# An antibody interface on a DUF1934 protein

A tyrosine on a loop of the target, a DUF1934 domain-containing protein from Bacillales, sits between the heavy and light chains of the starting antibody Fv. The structures and binding effects described here are all inferred by computation, not observed.

Target sequence: MPDNQPHKYGVSITLASRYDGETSVLSVGGEAVQKGKQLYIRFEEPGQGPQGPEVSVRTTIKILEDELRIIRHGGVESEQSFQSGRRLPGFYRSPYTQFNLSTETSTLGISRQGRSLTAAWEYELYVYDEPSGQFAISLHIQEEP

Starting design: VH: QVQLQQSGAELVRPGTSVKISCKASGYNIKIFGIGWVKQRPGHGLEWIGDIWMGSGKTNYNEKFKGKATLTADTSSSTAYMQLSSLTSEDSAVYFCATRLMFGDYWGQGTTLTVSS VL: DIQMTQSSSSFSVSLGDRTTITCKASEDISKSLAWFQQKPGNAPRLLISGYTTSKTGVPSRFSGSGSGKDYTLSITSLQTEDVATYYCQQFSQTTITFGGGTKLEIK

The predicted pose of the binder on its target:
């Protein structure tokens, strides 16, 4: 009975974030787990800082047909959810700060080609119901051989 | 190079106020928060509160409500903590700290001495 | 507020030995716990946050464990540079609180 078994594979991940006229890009290796219609992308964000070794952040991107959720553990604990036309609750916790967030997503496009995926979305970040910035995000997932 | 630079040591009289600064450099912190921590000699660490740099929204430890006021100047990337009605209990080292995209950063500490 | 209790304020350990530092929360904090190291004259340094892991940029001799209310920092093969005060901290609620600290010394 191999049907409906979770499928795990290596991926390369490119996550670009544009805010305030600046773009940051994260390119890392990770893994993908396909479970039914859910795709889970798991990776570690770099933990190196200018003051030496730092605790890394473990990130999961959970992708469904029309929804995307980013979950972080480790050096931070956070969750942000995105769905076109909706403002969704989230949070950000660190050893220093605690904030309630929400994200109002204007557009979210997800395109899958086999084990490759491209997603792009735009949103406004709210911190305690105050607008705190406009973001444009692109995500590219590609299966590694 | 990312750095949190705090204002220098303060020697003040009881009953007055003081304002301590924490300037972030080497990174745009408008979408991050700054936390503040008190350390008295021999008394460990106490979290005072935090502030979201972009909006000025704050959380306070209940123990410090009425004592500490946190503010931010986004254009200069500087957080401030004002301590009011100072007593000898306020003599301590005060730190600002944050988590940025790729690391944790602490200011160098500001020593406050409240002396009659 | 959640109180964080470190039962030992200080103790001495031989170089190369294993030691554990314990921390108890007054309520379940669901692993939203951090361990800090502070050496005299310096700001605290974050060692471990949230999950127990040996994969971070912290030396592998440091590890955290626990769940619910009870948490432990383990240091294996103690080194001279590990002489410091260690604080646990919870960040599961709006008000962040620290333990009283445990000072670690070498015999």
């Amino acid at each position: 009975m191999p049907d409906n078994q979770p499928h795990k594979y290596g991926v390369s991940i490119t996550l670009a974030s544009r805010y305030d006229g600046e773009t940051s890009v994260l390119s890392v290796g990770g893994e993908a787990v396909q479970k039914g219609k859910q795709l889970y992308i798991r990776f570690e964000e770099p933990g190196q800082g200018p003051q030496g070794p730092e605790v890394s952040v473990r990130t999961t991107i959970k992708i469904l047909e029309d929804e995307l959720r980013i979950i972080r553990h480790g050096g931070v604990e956070s969750e942000q959810s995105f769905q076109s036309g909706r403002r969704l609750p989230g949070f950000y916790r660190s050893p220093y700060t605690q904030f309630n967030l929400s994200t109002e997503t204007s557009t979210l496009g997800i395109s899958r080609q086999g084990r490759s995926l491209t997603a792009a979305w735009e949103y406004e970040l709210y911190v305690y119901d105050e607008p705190s910035g406009q973001f444009a995000i692109s995500l590219h997932i590609q299966e590694e051989p | 190079q990312v750095q949190l630079q705090q204002s220098g040591a303060e020697l003040v009289r009881p009953g007055t106020s003081v304002k301590i600064s924490c300037k972030a450099s080497g990174y745009n912190i408008k979408i991050f928060g700054i936390g503040w921590v008190k350390q008295r000699p021999g008394h460990g660490l106490e979290w005072i509160g935090d502030i979201w740099m972009g909006s000025g929204k704050t959380n306070y430890n209940e123990k410090f409500k009425g004592k500490a006021t946190l503010t931010a100047d986004t254009s200069s990337s500087t957080a401030y903590m004002q301590l009011s009605s100072l007593t000898s209990e306020d003599s301590a080292v005060y730190f600002c700290a944050t988590r940025l995209m790729f690391g944790d950063y602490w200011g160098q500490g500001t020593t406050l001495t409240v002396s009659s | 507020d959640i109180q964080m209790t470190q039962s030992s304020s200080s103790f001495s350990v031989s170089l190369g030995d294993r030691t554990t530092i314990t921390c108890k929360a007054s309520e379940d904090i669901s692993k939203s716990l951090a361990w800090f190291q502070q050496k005299p004259g310096n700001a605290p340094r974050l060692l471990i946050s949230g999950y127990t892991t040996s994969k971070t940029g912290v030396p592998s001799r440091f590890s955290g464990s626990g769940s619910g209310k009870d948490y432990t920092l383990s240091i294996t093969s103690l080194q001279t540079e590990d002489v410091a005060t260690y604080y646990c901290q919870q960040f599961s609620q709006t008000t962040i609180t620290f333990g009283g600290g445990t000072k670690l010394e070498i015999k």

That tyrosine is Tyr96, and the proline before it, Pro95, lies against the light chain. Binder residues are always marked heavy or light, and unmarked ones belong to the target. Numbering runs sequentially along each chain, not by an antibody scheme. Each round is compared with the current lead, initially the starting design.

## Around the central loop and the Tyr128 edge

The first round puts alanine in place of heavy Gly103, a CDR-H3 residue that grazes Glu54. Predicted affinity is much lower. The variant has no reliable pose, so contacts cannot explain the loss.

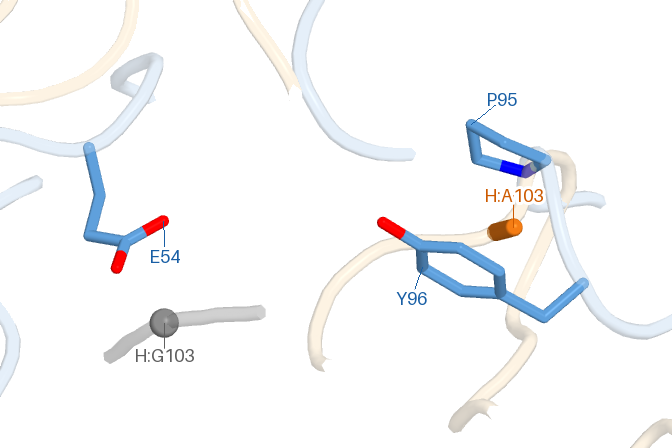
Alanine in place of heavy Gly103, overlaid on the lead's pose near target Glu54, Pro95 and Tyr96, with old side chains gray, new ones orange and target residues blue. Dashes in these pictures mark polar contacts in a single prediction; the discussion ignores those that don't recur across predictions.

Next comes serine in place of light Gln89, which lies against Pro95 from CDR-L3 and hydrogen-bonds to its backbone. Predicted binding is sharply reduced. No dependable pose emerges, but serine is probably too short to reach that backbone.

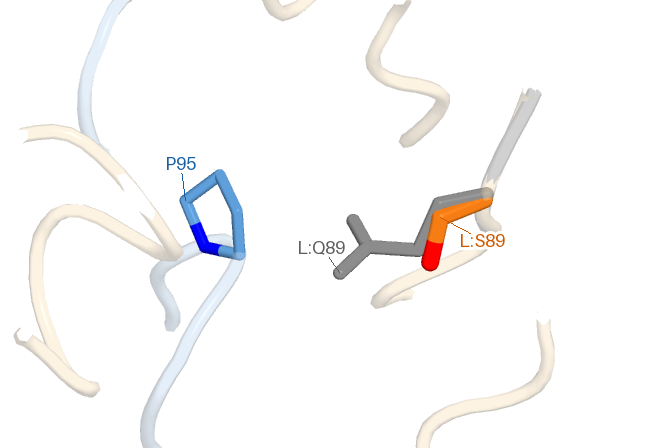
Serine in place of light Gln89, overlaid on the lead's pose beside target Pro95.

In CDR-H2, arginine goes in place of heavy Lys57, which rests on Tyr128 and forms a salt bridge with Glu130. The result is much lower predicted affinity. The pose is uncertain, leaving it unclear why a mutation that keeps the positive charge costs so much.

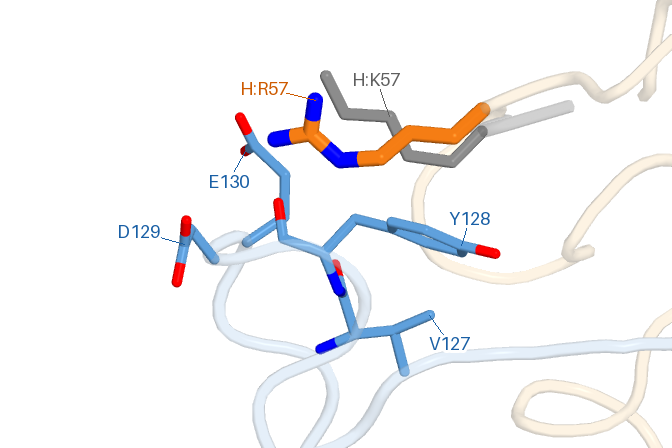
Arginine in place of heavy Lys57, overlaid on the lead's pose near target Tyr128 and Glu130.

Round four tries histidine in place of heavy Gly103, with its faint contact to Glu54. Predicted binding is essentially unchanged, and the lead stays. Histidine hydrogen-bonds to the Gln48 backbone and meets Gly49, Pro50 and Glu54, while heavy Asp50 loses Phe99. These changes may cancel, and the position can evidently hold a large side chain.

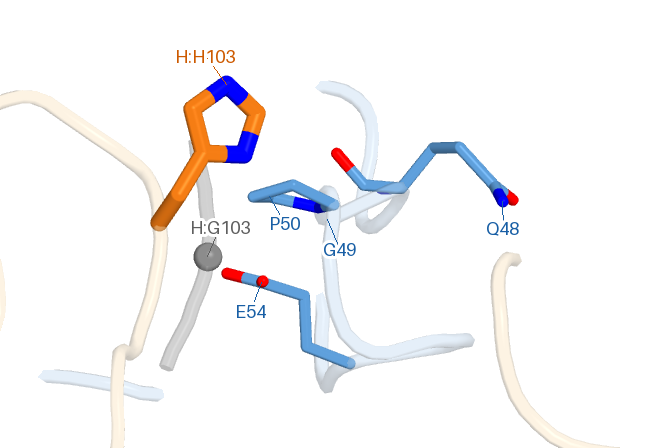
Histidine in place of heavy Gly103, with target Gln48, Gly49, Pro50 and Glu54.

Serine in place of light Thr94 removes a methyl group from a CDR-L3 residue that only brushes Gln98. Predicted affinity falls steeply. The complex cannot be placed with confidence, and so slight a contact does not account for the drop.

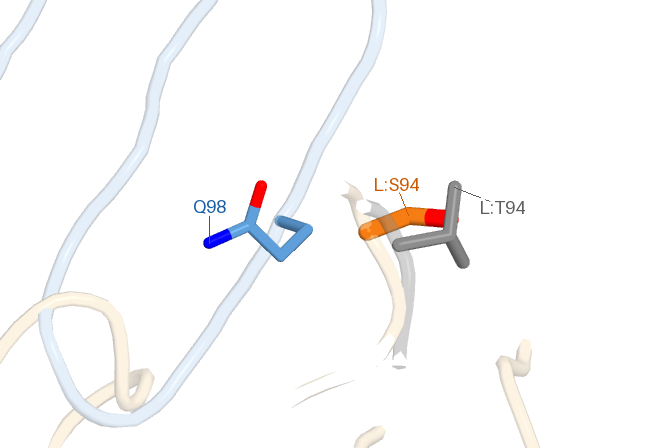
Serine in place of light Thr94, overlaid on the lead's pose beside target Gln98.

Round six puts tyrosine in place of heavy Asp104. This CDR-H3 aspartate lies against Tyr96 and hydrogen-bonds to it, and its backbone bonds to Glu54, whose negative charge is close to its own. Predicted binding is greatly reduced. Tyrosine removes the like-charge pairing and adds a hydrogen bond to the Gly75 backbone. However, the bond to Tyr96 goes, as does the one from heavy Arg99 to the Val55 backbone. Those bonds probably matter more than the repulsion.

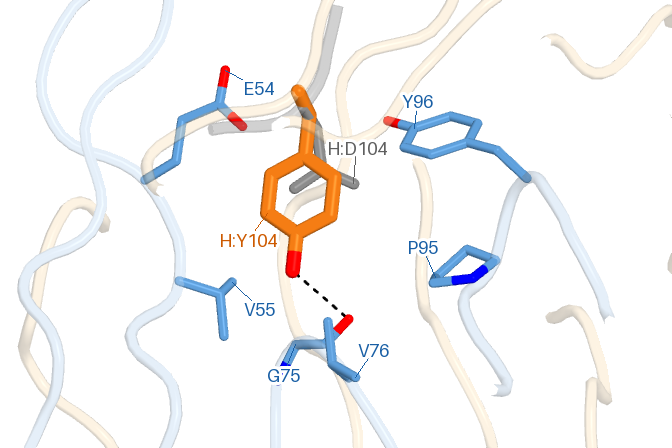
Tyrosine in place of heavy Asp104, with target Glu54, Val55, Gly75 and Tyr96.

Glutamate in place of light Ala34 alters a CDR-L1 residue just within reach of Pro95. Predicted affinity is far lower. The glutamate sits against Pro95, light Phe36 loses that contact, and heavy Arg99 trades its Val55 backbone bond for one to Gly75. A charged group likely suits the nonpolar proline ring poorly.

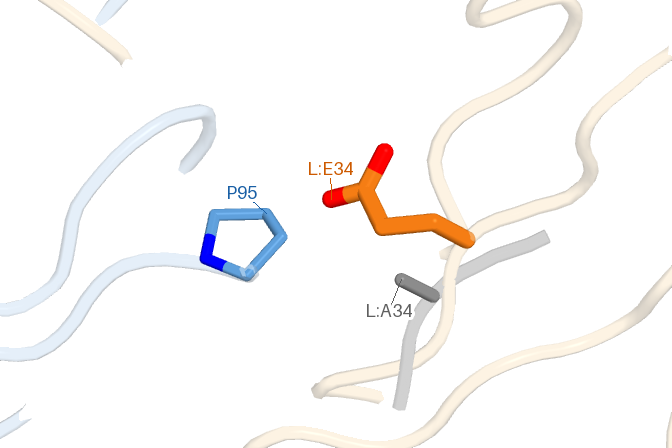
Glutamate in place of light Ala34, beside target Pro95.

Back in CDR-H3, glycine goes in place of heavy Phe102, which skims Glu54 and the stretch from Pro46 to Gly49. Predicted binding is heavily reduced. There is no trustworthy pose to inspect, though exchanging a ring for flexible glycine could loosen the loop.

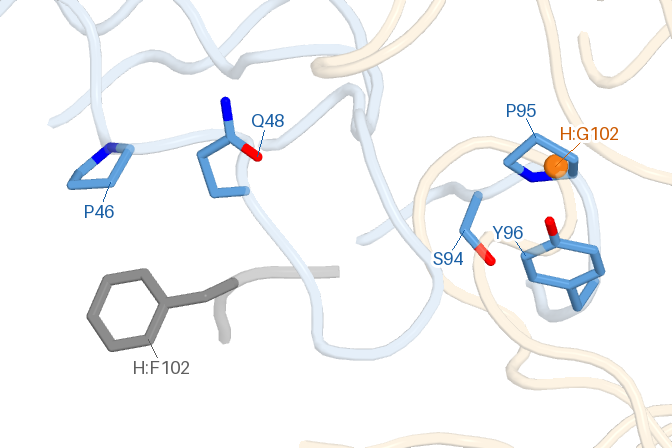
Glycine in place of heavy Phe102, overlaid on the lead's pose near target Pro46, Gln48 and Tyr96.

## The Tyr19 flank and the heavy-chain loops

Round nine puts glutamine in place of heavy Ile31, which rests on Tyr19 and Phe135 from CDR-H1. Predicted affinity is higher, and this design becomes the current lead. Glutamine keeps both contacts, while heavy Trp52 gains Tyr92 and Leu101 and heavy Arg99 gains Ser94. The benefit may come from closer seating of the neighbouring loops.

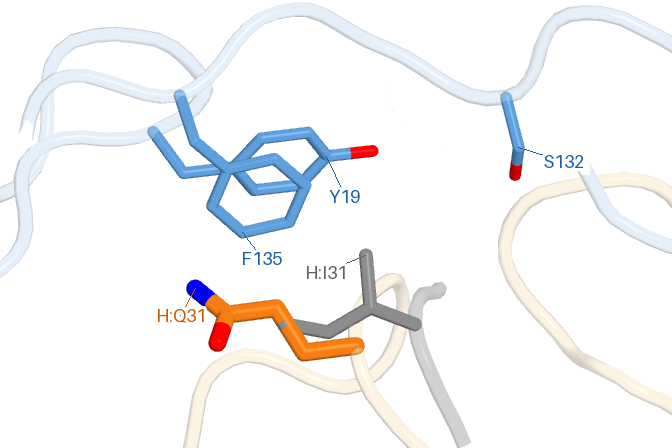
Glutamine in place of heavy Ile31, with target Tyr19, Ser132 and Phe135.

On this lead, arginine goes in place of heavy Leu100, a CDR-H3 residue in marginal contact with Val76. Predicted binding is strongly reduced. No pose is well supported, but a long, charged side chain may be hard to house here.

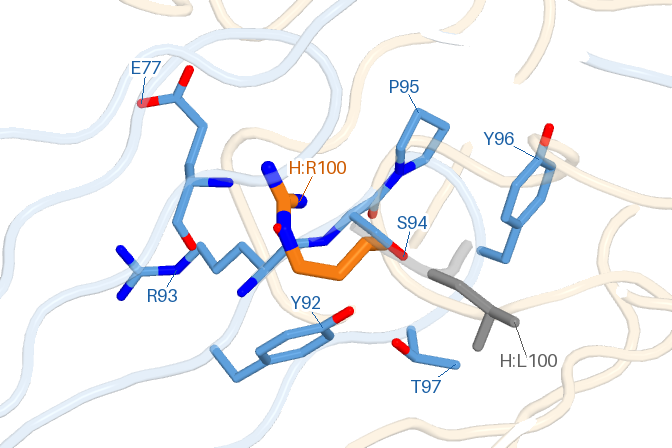
Arginine in place of heavy Leu100, overlaid on the lead's pose near target Glu77, Tyr92 and Arg93.

Round eleven puts arginine in place of heavy Lys57, which now touches Val127 as well as Tyr128 and its salt-bridge partner Glu130. Predicted affinity is much lower. The binder shifts, and the arginine has no lasting contact with the target. Heavy Gln31 loses Phe135, and light Phe91 loses Ser94 and Pro95. The cost seems to follow the displacement, whose cause is unclear.

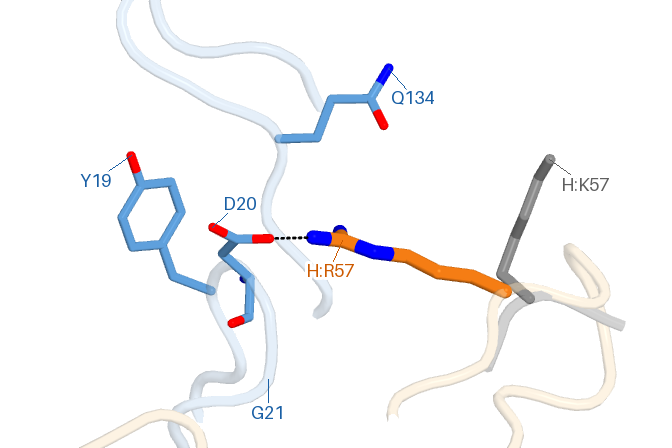
Arginine in place of heavy Lys57, with the old binder overlaid on the new pose near target Tyr19, Asp20 and Gln134.

Round twelve combines arginine in place of heavy Lys57, proline in place of heavy Met101 and asparagine in place of light Ser32. The lysine has the contacts just described, the CDR-H3 methionine touches Arg72 and Val76, and the CDR-L1 serine has no regular partner on the target. Predicted binding is improved, and all three mutations are carried forward.

Heavy Arg57 lies on Val127, Tyr128 and Glu130 without the salt bridge, heavy Pro101 keeps only Arg72, and light Asn32 stays clear of the target. Heavy Ser55 gains Val127, while light Phe91 loses Glu77. Proline might stiffen CDR-H3, but no single mutation can be credited. Since arginine alone lowers predicted affinity, its effect appears to depend on, or be outweighed by, its companions.

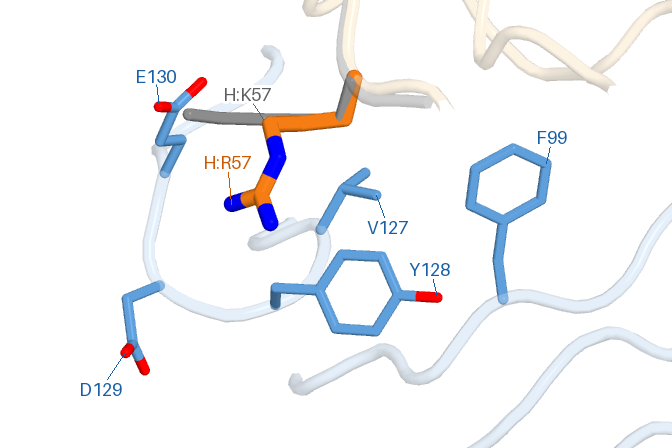
Arginine in place of heavy Lys57, with target Val127, Tyr128 and Glu130.

Serine then goes in place of heavy Gly103, which in this lead grazes Gly47 and Gln48. Predicted binding is much reduced, and the pose is unresolved. Size alone cannot explain this, given the earlier histidine. Perhaps any side chain strains the loop, and only histidine reaches far enough to compensate.

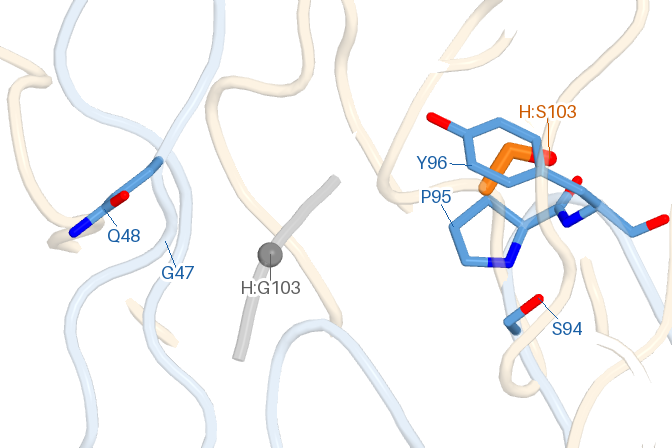
Serine in place of heavy Gly103, overlaid on the lead's pose near target Gly47 and Gln48.

Round fourteen puts threonine in place of heavy Asn28, which touches Tyr19 from CDR-H1. Predicted affinity rises, making this the current lead. Threonine contacts Glu22 instead, and heavy Ile29 settles onto Tyr19, Glu22 and Ser24. Heavy Lys30 gives up Tyr19 and its salt bridge with Asp20, and heavy Phe32 loses Tyr92. The new isoleucine packing plausibly outweighs those losses.

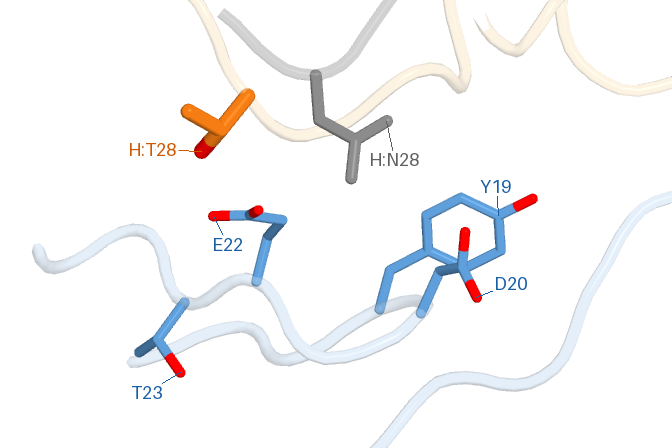
Threonine in place of heavy Asn28, with target Tyr19, Asp20 and Glu22.

## Beside Arg58 and Tyr96

In CDR-L2, asparagine goes in place of light Tyr51, whose backbone hydrogen-bonds to Arg58. Predicted binding is about the same, so the tyrosine stays. Asparagine makes no consistent target contact, and light Arg45 loses Gln51, suggesting that these contacts contribute little.

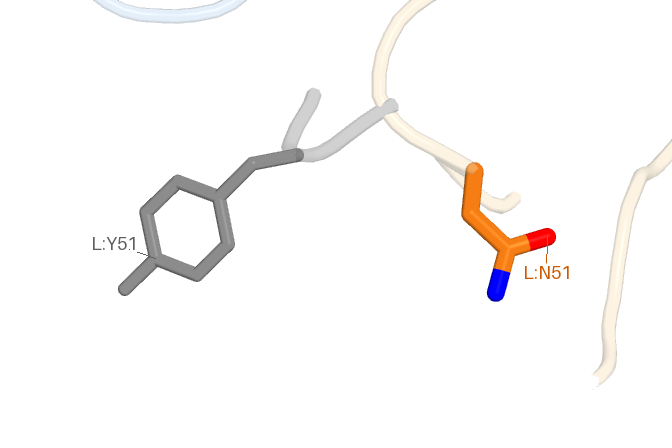
Asparagine in place of light Tyr51, with the old binder overlaid on the new pose and no target residue close enough to draw.

Round sixteen puts tyrosine in place of heavy Gly35, a CDR-H1 residue at the margin of Tyr96 and Thr97. Predicted affinity is far lower. No credible pose results, but the added ring probably crowds the space the target loop occupies.

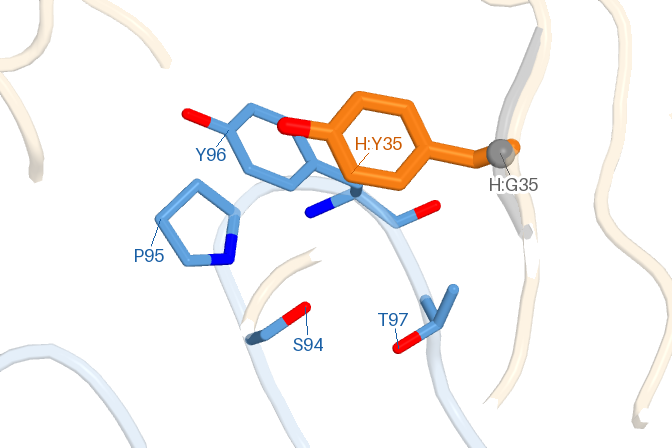
Tyrosine in place of heavy Gly35, overlaid on the lead's pose near target Pro95, Tyr96 and Thr97.

## What the target asks of a binder

The best design is the lead from round fourteen, carrying heavy Thr28, Gln31, Arg57 and Pro101 and light Asn32. Its modelled interface is confident, and its predicted affinity is much higher than at the start.

Final design: VH: QVQLQQSGAELVRPGTSVKISCKASGYTIKQFGIGWVKQRPGHGLEWIGDIWMGSGRTNYNEKFKGKATLTADTSSSTAYMQLSSLTSEDSAVYFCATRLPFGDYWGQGTTLTVSS VL: DIQMTQSSSSFSVSLGDRTTITCKASEDISKNLAWFQQKPGNAPRLLISGYTTSKTGVPSRFSGSGSGKDYTLSITSLQTEDVATYYCQQFSQTTITFGGGTKLEIK

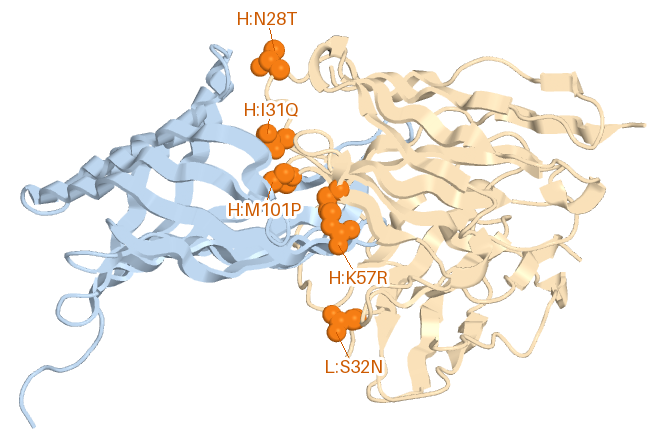
The whole final complex, with the target pale blue, the binder pale orange and side chains that differ from the start as orange spheres.

The predictions favor a snug pocket for Pro95 and Tyr96, lined by aromatic and aliphatic residues: heavy Trp106 and light Phe36, Leu46, Phe91 and Ile96. They also favor well-placed hydrogen bonds, from light Gln89 to the Pro95 backbone, heavy Asp104 to Tyr96 and heavy Arg99 to the Val55 backbone. Heavy Gly35 and light Ala34 are best kept small.

On the flanks, the favored design sets the large ring of heavy Trp52 against Tyr92, Phe99, Leu101, Leu125 and Val127. Heavy Thr28 accompanies nonpolar heavy Ile29 on the Tyr19 patch, where heavy Gln31 supplies an amide that, in the final model, hydrogen-bonds to Tyr19 and Ser132.

The predictions argue against alanine or serine in place of heavy Gly103, and against arginine in place of heavy Lys57 on its own. They also favor keeping heavy Leu100, heavy Phe102 and light Thr94, since the replacements tried are costly even though these residues make little contact with the target.